# Mutating a minibinder against GTP 3',8-cyclase

The target was a GTP 3',8-cyclase from Bacillota: MKDQYNREISYMRISVTDRCNYRCEYCMPEGGVDKCEHDEIISLEEIVRIVKSAAKFGIKKIRITGGEPLVRKGIVHLCEEIGKISGIEEICITTNGSLLKDIAKDLKAAGVNRINFSLDTLDPEKYKQITRWGNLEKTLEGIKAAIDLGFKIKINSVLIGGFNEEDVVKLIDLTKDNDIQVRFIELMKIGETRNWDESSFISNTKVLELVPELEEYGVQGVAKTYKIPGHKGTVGLISPVSSCFCEACNRIRLTSDGKLKSCLHSKGEIDLNNLSDLELDEKMQQAIYEKPKSHHLDEGYTETDRSMNRIGG

The starting design was a 71-residue minibinder: RLYFFFFRRFASFATEAEAEELFDAFYNGDESKFERLLDELLRQGRLSEEEYNDFMKQFLYIWEFRDADDV

The binder's fourth helix and acidic tail lay against target strands bearing basic residues (Arg13, Arg63), polar ones (Thr94, Asn116, Asn156) and hydrophobic ones (Ile185, Ile238). Its other helices reached the surrounding surface, including target Asp18, Ile130, Arg132 and Trp196.

All complexes were modelled, and every binding outcome was a prediction drawn from them, not a measurement. Each mutant was made from, and compared with, the best design so far, called the incumbent.

## Asp30Met, Phe65His and Asp69Glu

This mutant was superior to the starting design by the score. In a binder loop, Met30 kept the contact with target Asp18 while removing a neighbouring negative charge, plausibly relieving repulsion. Binder His65 still touched target Ile185, Val222 and Ile238 but no longer reached Ser243 or Phe245. In the tail, Glu69 moved away from target Glu90, exchanged a salt bridge to Lys61 for one to Lys154, and hydrogen-bonded to Asn116. No single mutation could be credited, and all three were carried forward.

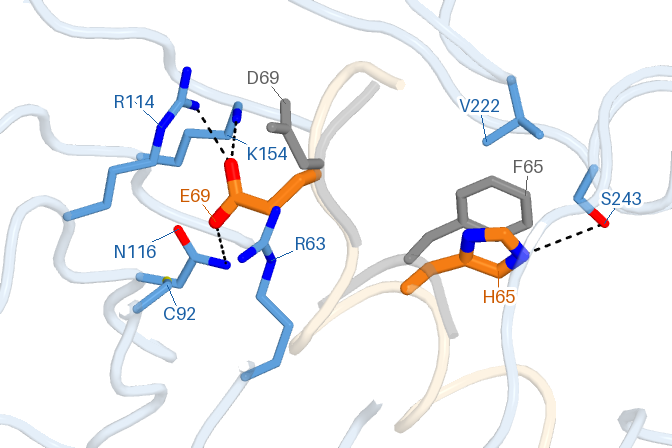
Asp69Glu and Phe65His, with old side chains gray, new ones orange, and target residues including Arg114, Lys154 and Val222 blue. Dashes in these pictures mark polar contacts in a single prediction; only those that persist from model to model count as bonds in the text.

## Met30Thr and Phe55Leu

By the score, this pair was far inferior to the incumbent. Binder Thr30 still touched target Asp18, but the backbone hydrogen bonds from binder Glu31 and Lys33 to that residue disappeared. Leu55, in the fourth helix, gained packing against target Trp196. A short, branched threonine may have disturbed the loop, although the leucine could also have been responsible.

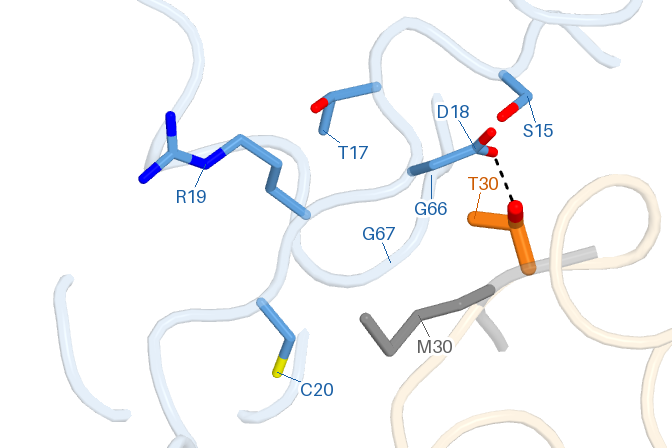
Met30Thr beside target Asp18, Arg19 and Cys20.

## Glu49Gly and Arg66Lys

These mutations proved superior by the score, and both entered the incumbent. Both lay in the fourth helix, where position 49 had no lasting target contact before or after. Binder Lys66 gave up arginine's salt bridge to target Asp120, but gained a hydrogen bond to Ser118 and a backbone hydrogen bond to Asn116. The slimmer lysine may have fitted this polar pocket better, though the binder also shifted and the glycine's role was not isolated.

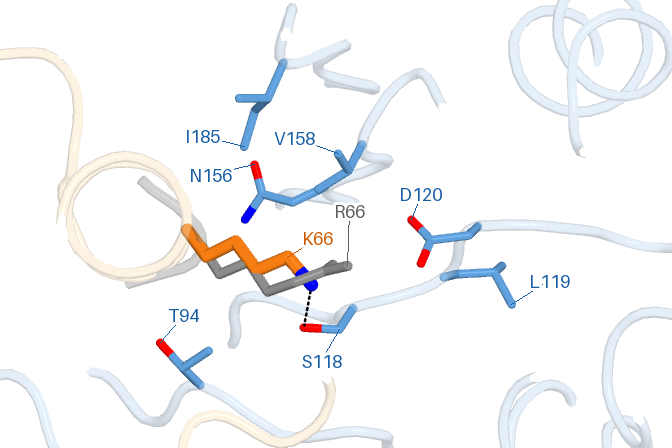
Arg66Lys among target Ser118, Asp120 and Asn156.

## Tyr61Arg, Lys66Thr and Glu69Lys

The score rated this mutant far inferior. Binder Tyr61 had lain across target Ile185, Leu187 and Met188; arginine lost that packing, despite keeping the hydrogen bond to the target's Glu186 backbone. Binder Thr66 lost the bonds to target Asn116 and Ser118, while the charge-reversed tail residue Lys69 left target Tyr11 and Lys154. The binder moved as well, and any of these losses could have mattered.

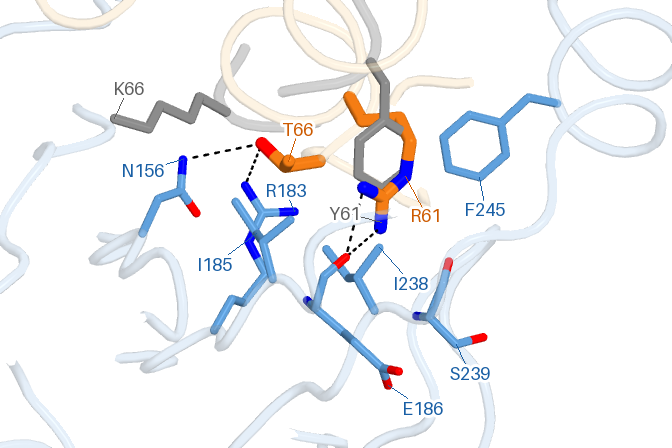
Tyr61Arg and Lys66Thr near target Asn156, Ile185 and Phe245.

## Glu35Ala, Lys66Gln and Asp67Glu

This combination was inferior by the score. Ala35 removed the third helix's salt bridge to target Lys261. Binder Gln66 preserved lysine's hydrogen bonds but not its charge. The longer Glu67 side chain kept the binder's salt bridge to target Arg13, yet hydrogen-bonded to Thr65 instead of Thr94. Retaining similar polar groups was evidently not enough in this combination.

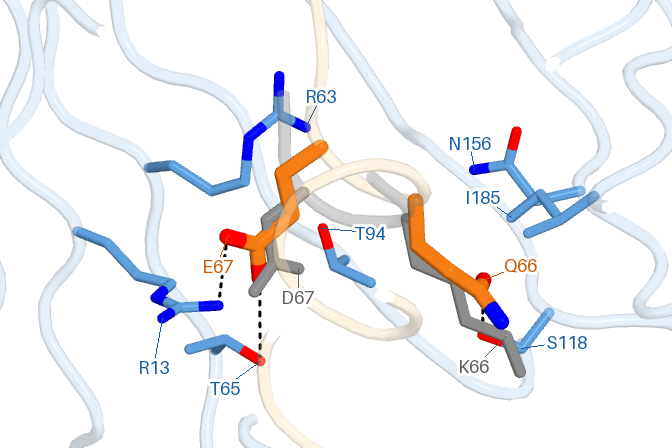
Asp67Glu and Lys66Gln with target Arg13, Thr65, Thr94 and Ser118.

## Leu2Ala, Arg9Gln and Leu60Val

The result was about level by the score, so the incumbent stayed. Binder position 2 remained without a stable contact. Gln9, in the first helix, traded a salt bridge with target Glu192 for a hydrogen bond to the Arg194 backbone. Binder Val60 still packed against target Leu264 and also met Arg253, suggesting that a smaller hydrophobic group sufficed.

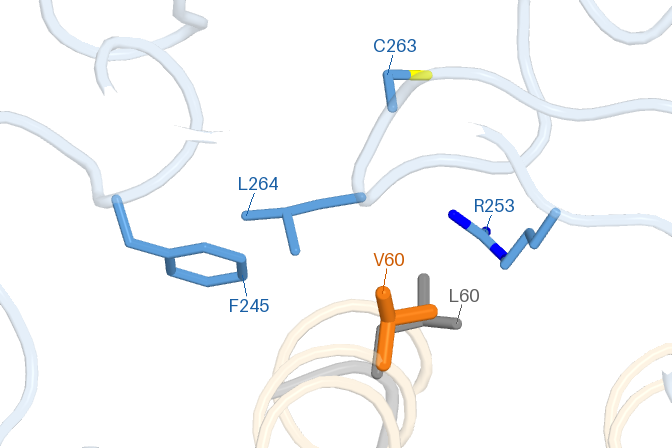
Leu60Val beside target Arg253 and Leu264.

## Leu42Arg and Asp67Lys

Together these were inferior by the score. Binder position 42 made no persistent contact in either form. Binder Lys67 placed a positive charge beside target Arg13, forfeiting that salt bridge and the hydrogen bond to Thr94. This reversal was the likelier cause, and a new bond to the target's Gly66 backbone apparently did not compensate.

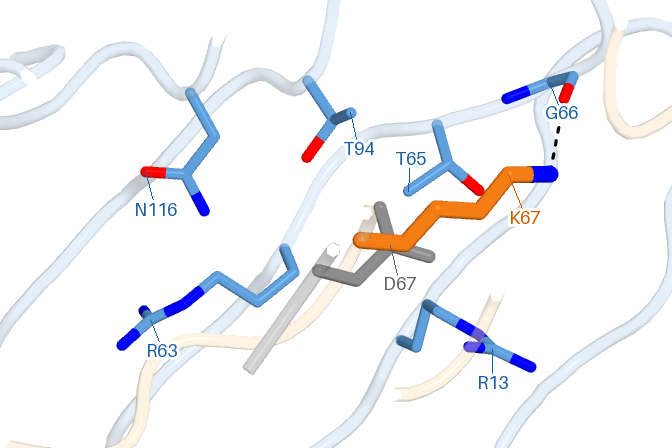
Asp67Lys near target Arg13, Gly66 and Thr94.

## Glu20Lys, Asn53Pro and Lys66Phe

This mutant came out far inferior by the score, and each change offered a possible reason. Lys20 broke the second helix's salt bridge to target Arg132. Binder Phe66 could not hydrogen-bond to target Ser118 as lysine had. Binder Pro53 made no regular contact, but proline lacks a backbone hydrogen-bond donor and may have distorted the fourth helix. The binder's placement also changed.

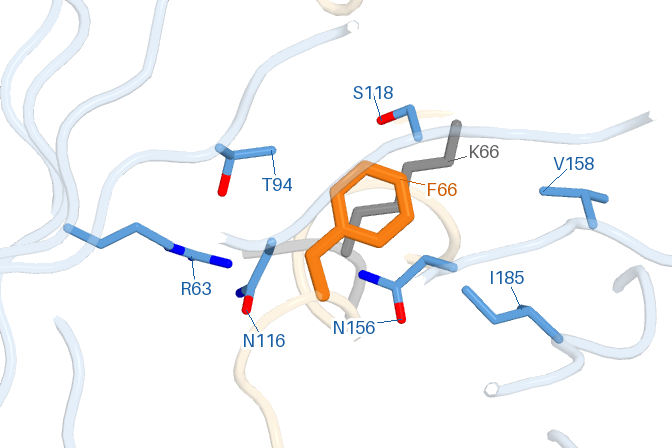
Lys66Phe among target Asn116, Ser118, Asn156 and Ile185.

## Arg9Tyr and Val71Asp

The score scarcely separated this mutant from the incumbent, which was retained. Binder Tyr9 replaced the salt bridge to target Glu192 with packing against Thr193, again suggesting that the bridge was dispensable. The binder's terminal valine had only grazed target Gly221, and aspartate found no lasting partner.

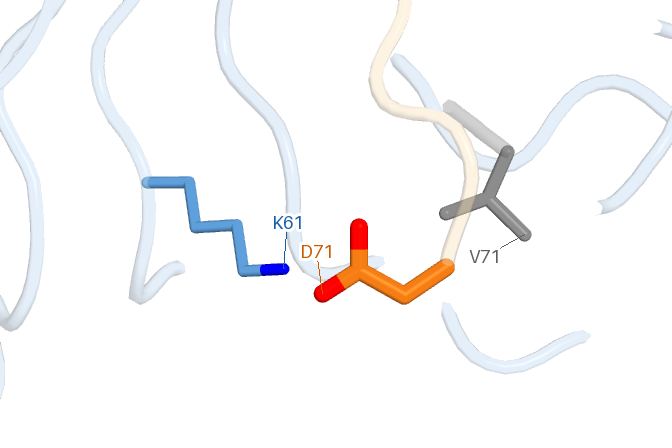
Val71Asp near target Lys61, with the old binder overlaid on the new pose.

## Ser12Thr and Val71Asp

This pair was essentially equivalent by the score and was not adopted. Position 12, in the first helix, had no steady partner either way. Binder Asp71 only brushed target residues such as Lys61 and Arg114, forming no salt bridge despite the complementary charges.

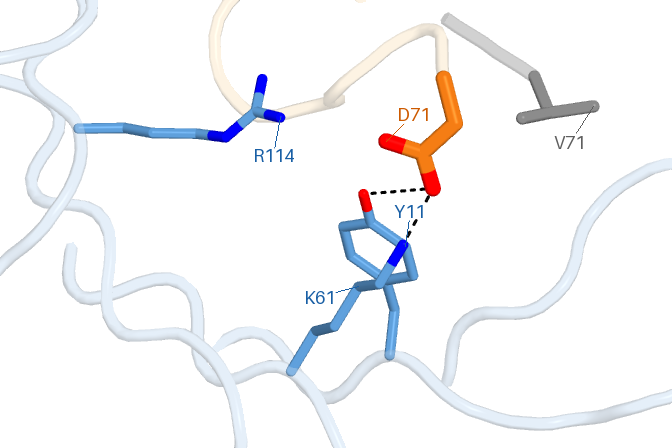
Val71Asp near target Tyr11, Lys61 and Arg114, with the old binder overlaid on the new pose.

## Glu31Asp, Lys33Leu and Asp67Tyr

By the score, this mutant was inferior. In the third helix, Asp31 swapped a salt bridge with target Lys261 for one with Arg13 and approached the like-charged Asp18. Binder Leu33 removed a positive charge near target Arg23. Binder Tyr67 packed against target Arg13 and Thr94 but lost aspartate's polar bonds to both, which packing probably could not replace.

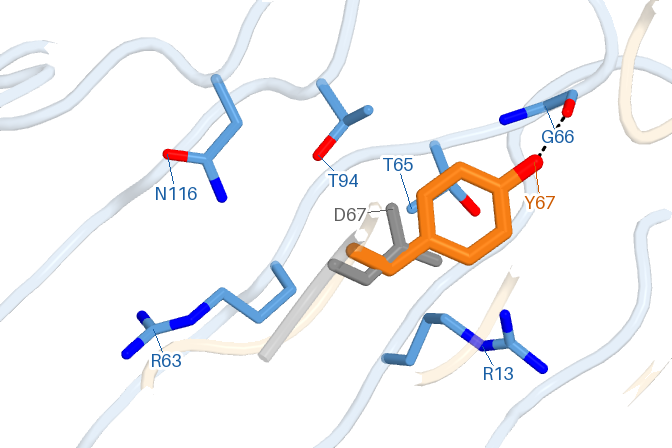
Asp67Tyr with target Arg13, Thr65 and Thr94.

## Arg1Gln and Ser32Tyr

The mutant roughly tied with the incumbent by the score and was set aside. Binder Gln1 removed a like charge near target Arg132. In the third helix, Tyr32 turned serine's glancing contacts into packing against target Asp18, His38 and Asp257, with a hydrogen bond to Glu40. The contacts did not explain why these apparent gains brought no benefit.

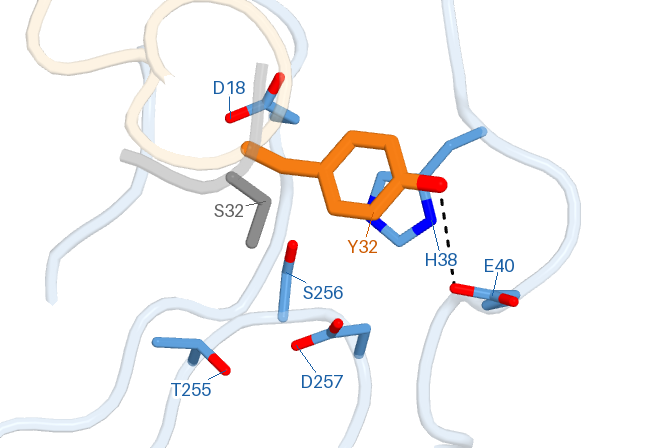
Ser32Tyr among target Asp18, His38, Glu40 and Asp257.

## Leu2Phe, Arg9Ser and Glu64Thr

These changes left the score about the same and the incumbent in place. Thr64, in the fourth helix, lost salt bridges to target Arg13 and Arg251. As the binder shifted, its Phe2 met target Gln129 and Phe163, and its Ser9 left target Glu192 for the backbone of Asn195 and Trp196. Gains may have offset losses, or the bridges may have contributed little.

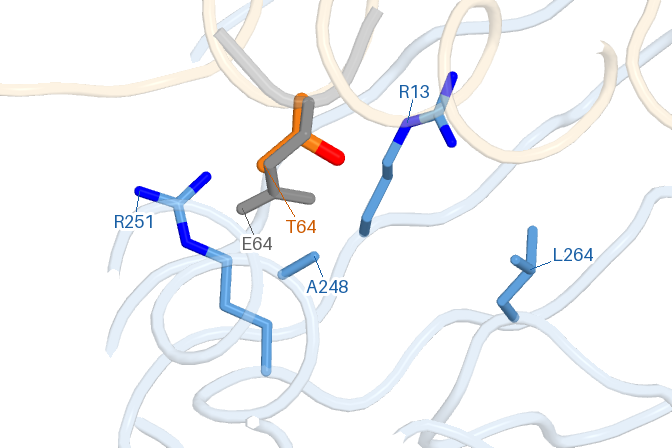
Glu64Thr near target Arg13 and Arg251.

## Leu2Ile, Met30Tyr and Tyr52Glu

The score placed this mutant as inferior. Binder Tyr30 kept target Arg19 and Cys20 and reached Gly67, but lost methionine's contacts with Asp18 and Arg23. Binder Ile2 gained packing against target Ile130 and Phe163, while binder position 52 remained unengaged. The pose changed, perhaps because a rigid ring followed this target loop less well than a flexible chain.

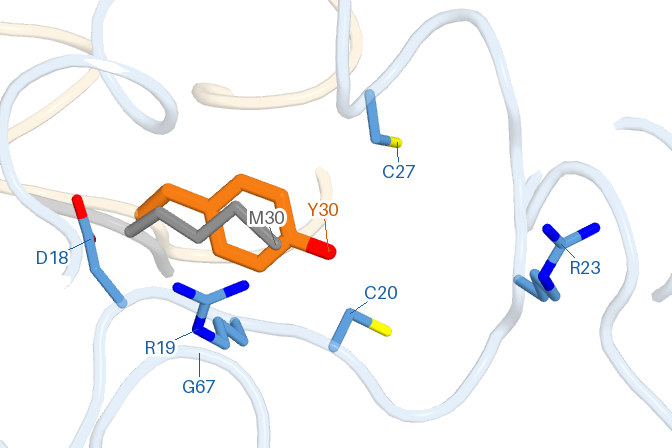
Met30Tyr beside target Asp18, Arg19, Cys20 and Arg23.

## Phe6Leu, Asp54Trp and Leu60Val

This mutant was comparable by the score and was not carried forward. Leu6 lost the first helix's contact with target Leu187. In the fourth helix, Trp54 packed against target Ile190 as aspartate had, finding no further partner for its bulk, and Val60 again held target Leu264.

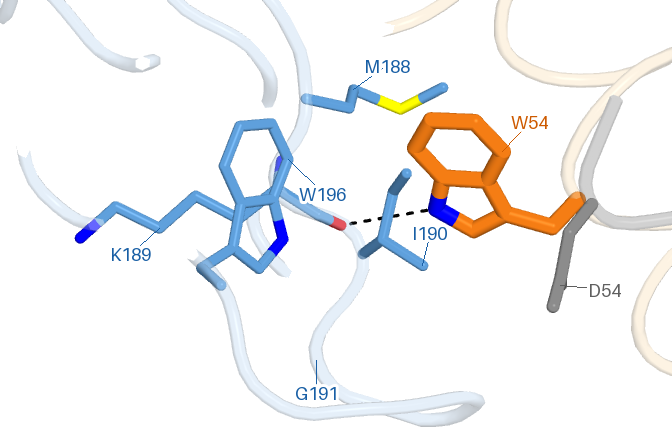
Asp54Trp near target Ile190 and Trp196.

## What the target asked of a binder

The best design overall was the Glu49Gly and Arg66Lys mutant, which also carried Asp30Met, Phe65His and Asp69Glu. It was far superior to the start by the score, and its interface was predicted with confidence.

Its sequence was: RLYFFFFRRFASFATEAEAEELFDAFYNGMESKFERLLDELLRQGRLSGEEYNDFMKQFLYIWEHKDAEDV

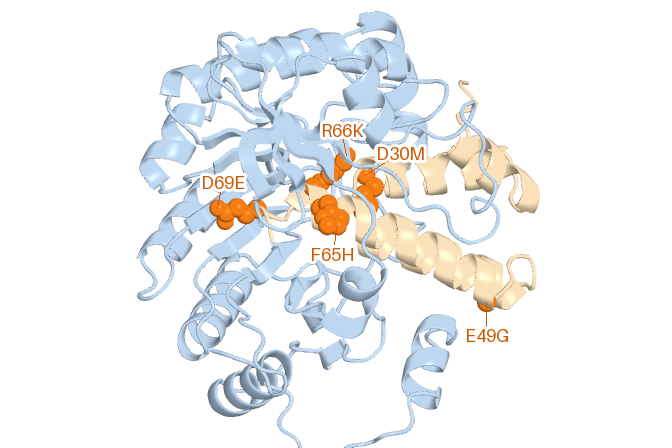
The final complex, with the target pale blue, the binder pale orange and side chains that differ from the start as orange spheres.

Because mutations always came in groups, preferences at single positions remained inferences. The predictions favored a fourth helix anchored by aromatic Tyr61 on the target's hydrophobic patch, Lys66 in its polar pocket, and short, acidic Asp67 between target Arg13 and Thr94. Every replacement of binder Asp67 lost the hydrogen bond to that threonine and belonged to an inferior mutant. The predictions also favored flexible, uncharged methionine at binder position 30, and keeping acids at binder positions 20, 31, 35 and 69, facing basic target residues.

Binder positions 9, 60 and 71 tolerated the changes tried, and extra aromatic bulk at 32 or 54 brought no evident gain. The predictions argued against reversing the charge of those acids, placing proline within the fourth helix, or putting threonine or an aromatic ring at binder position 30 or 66.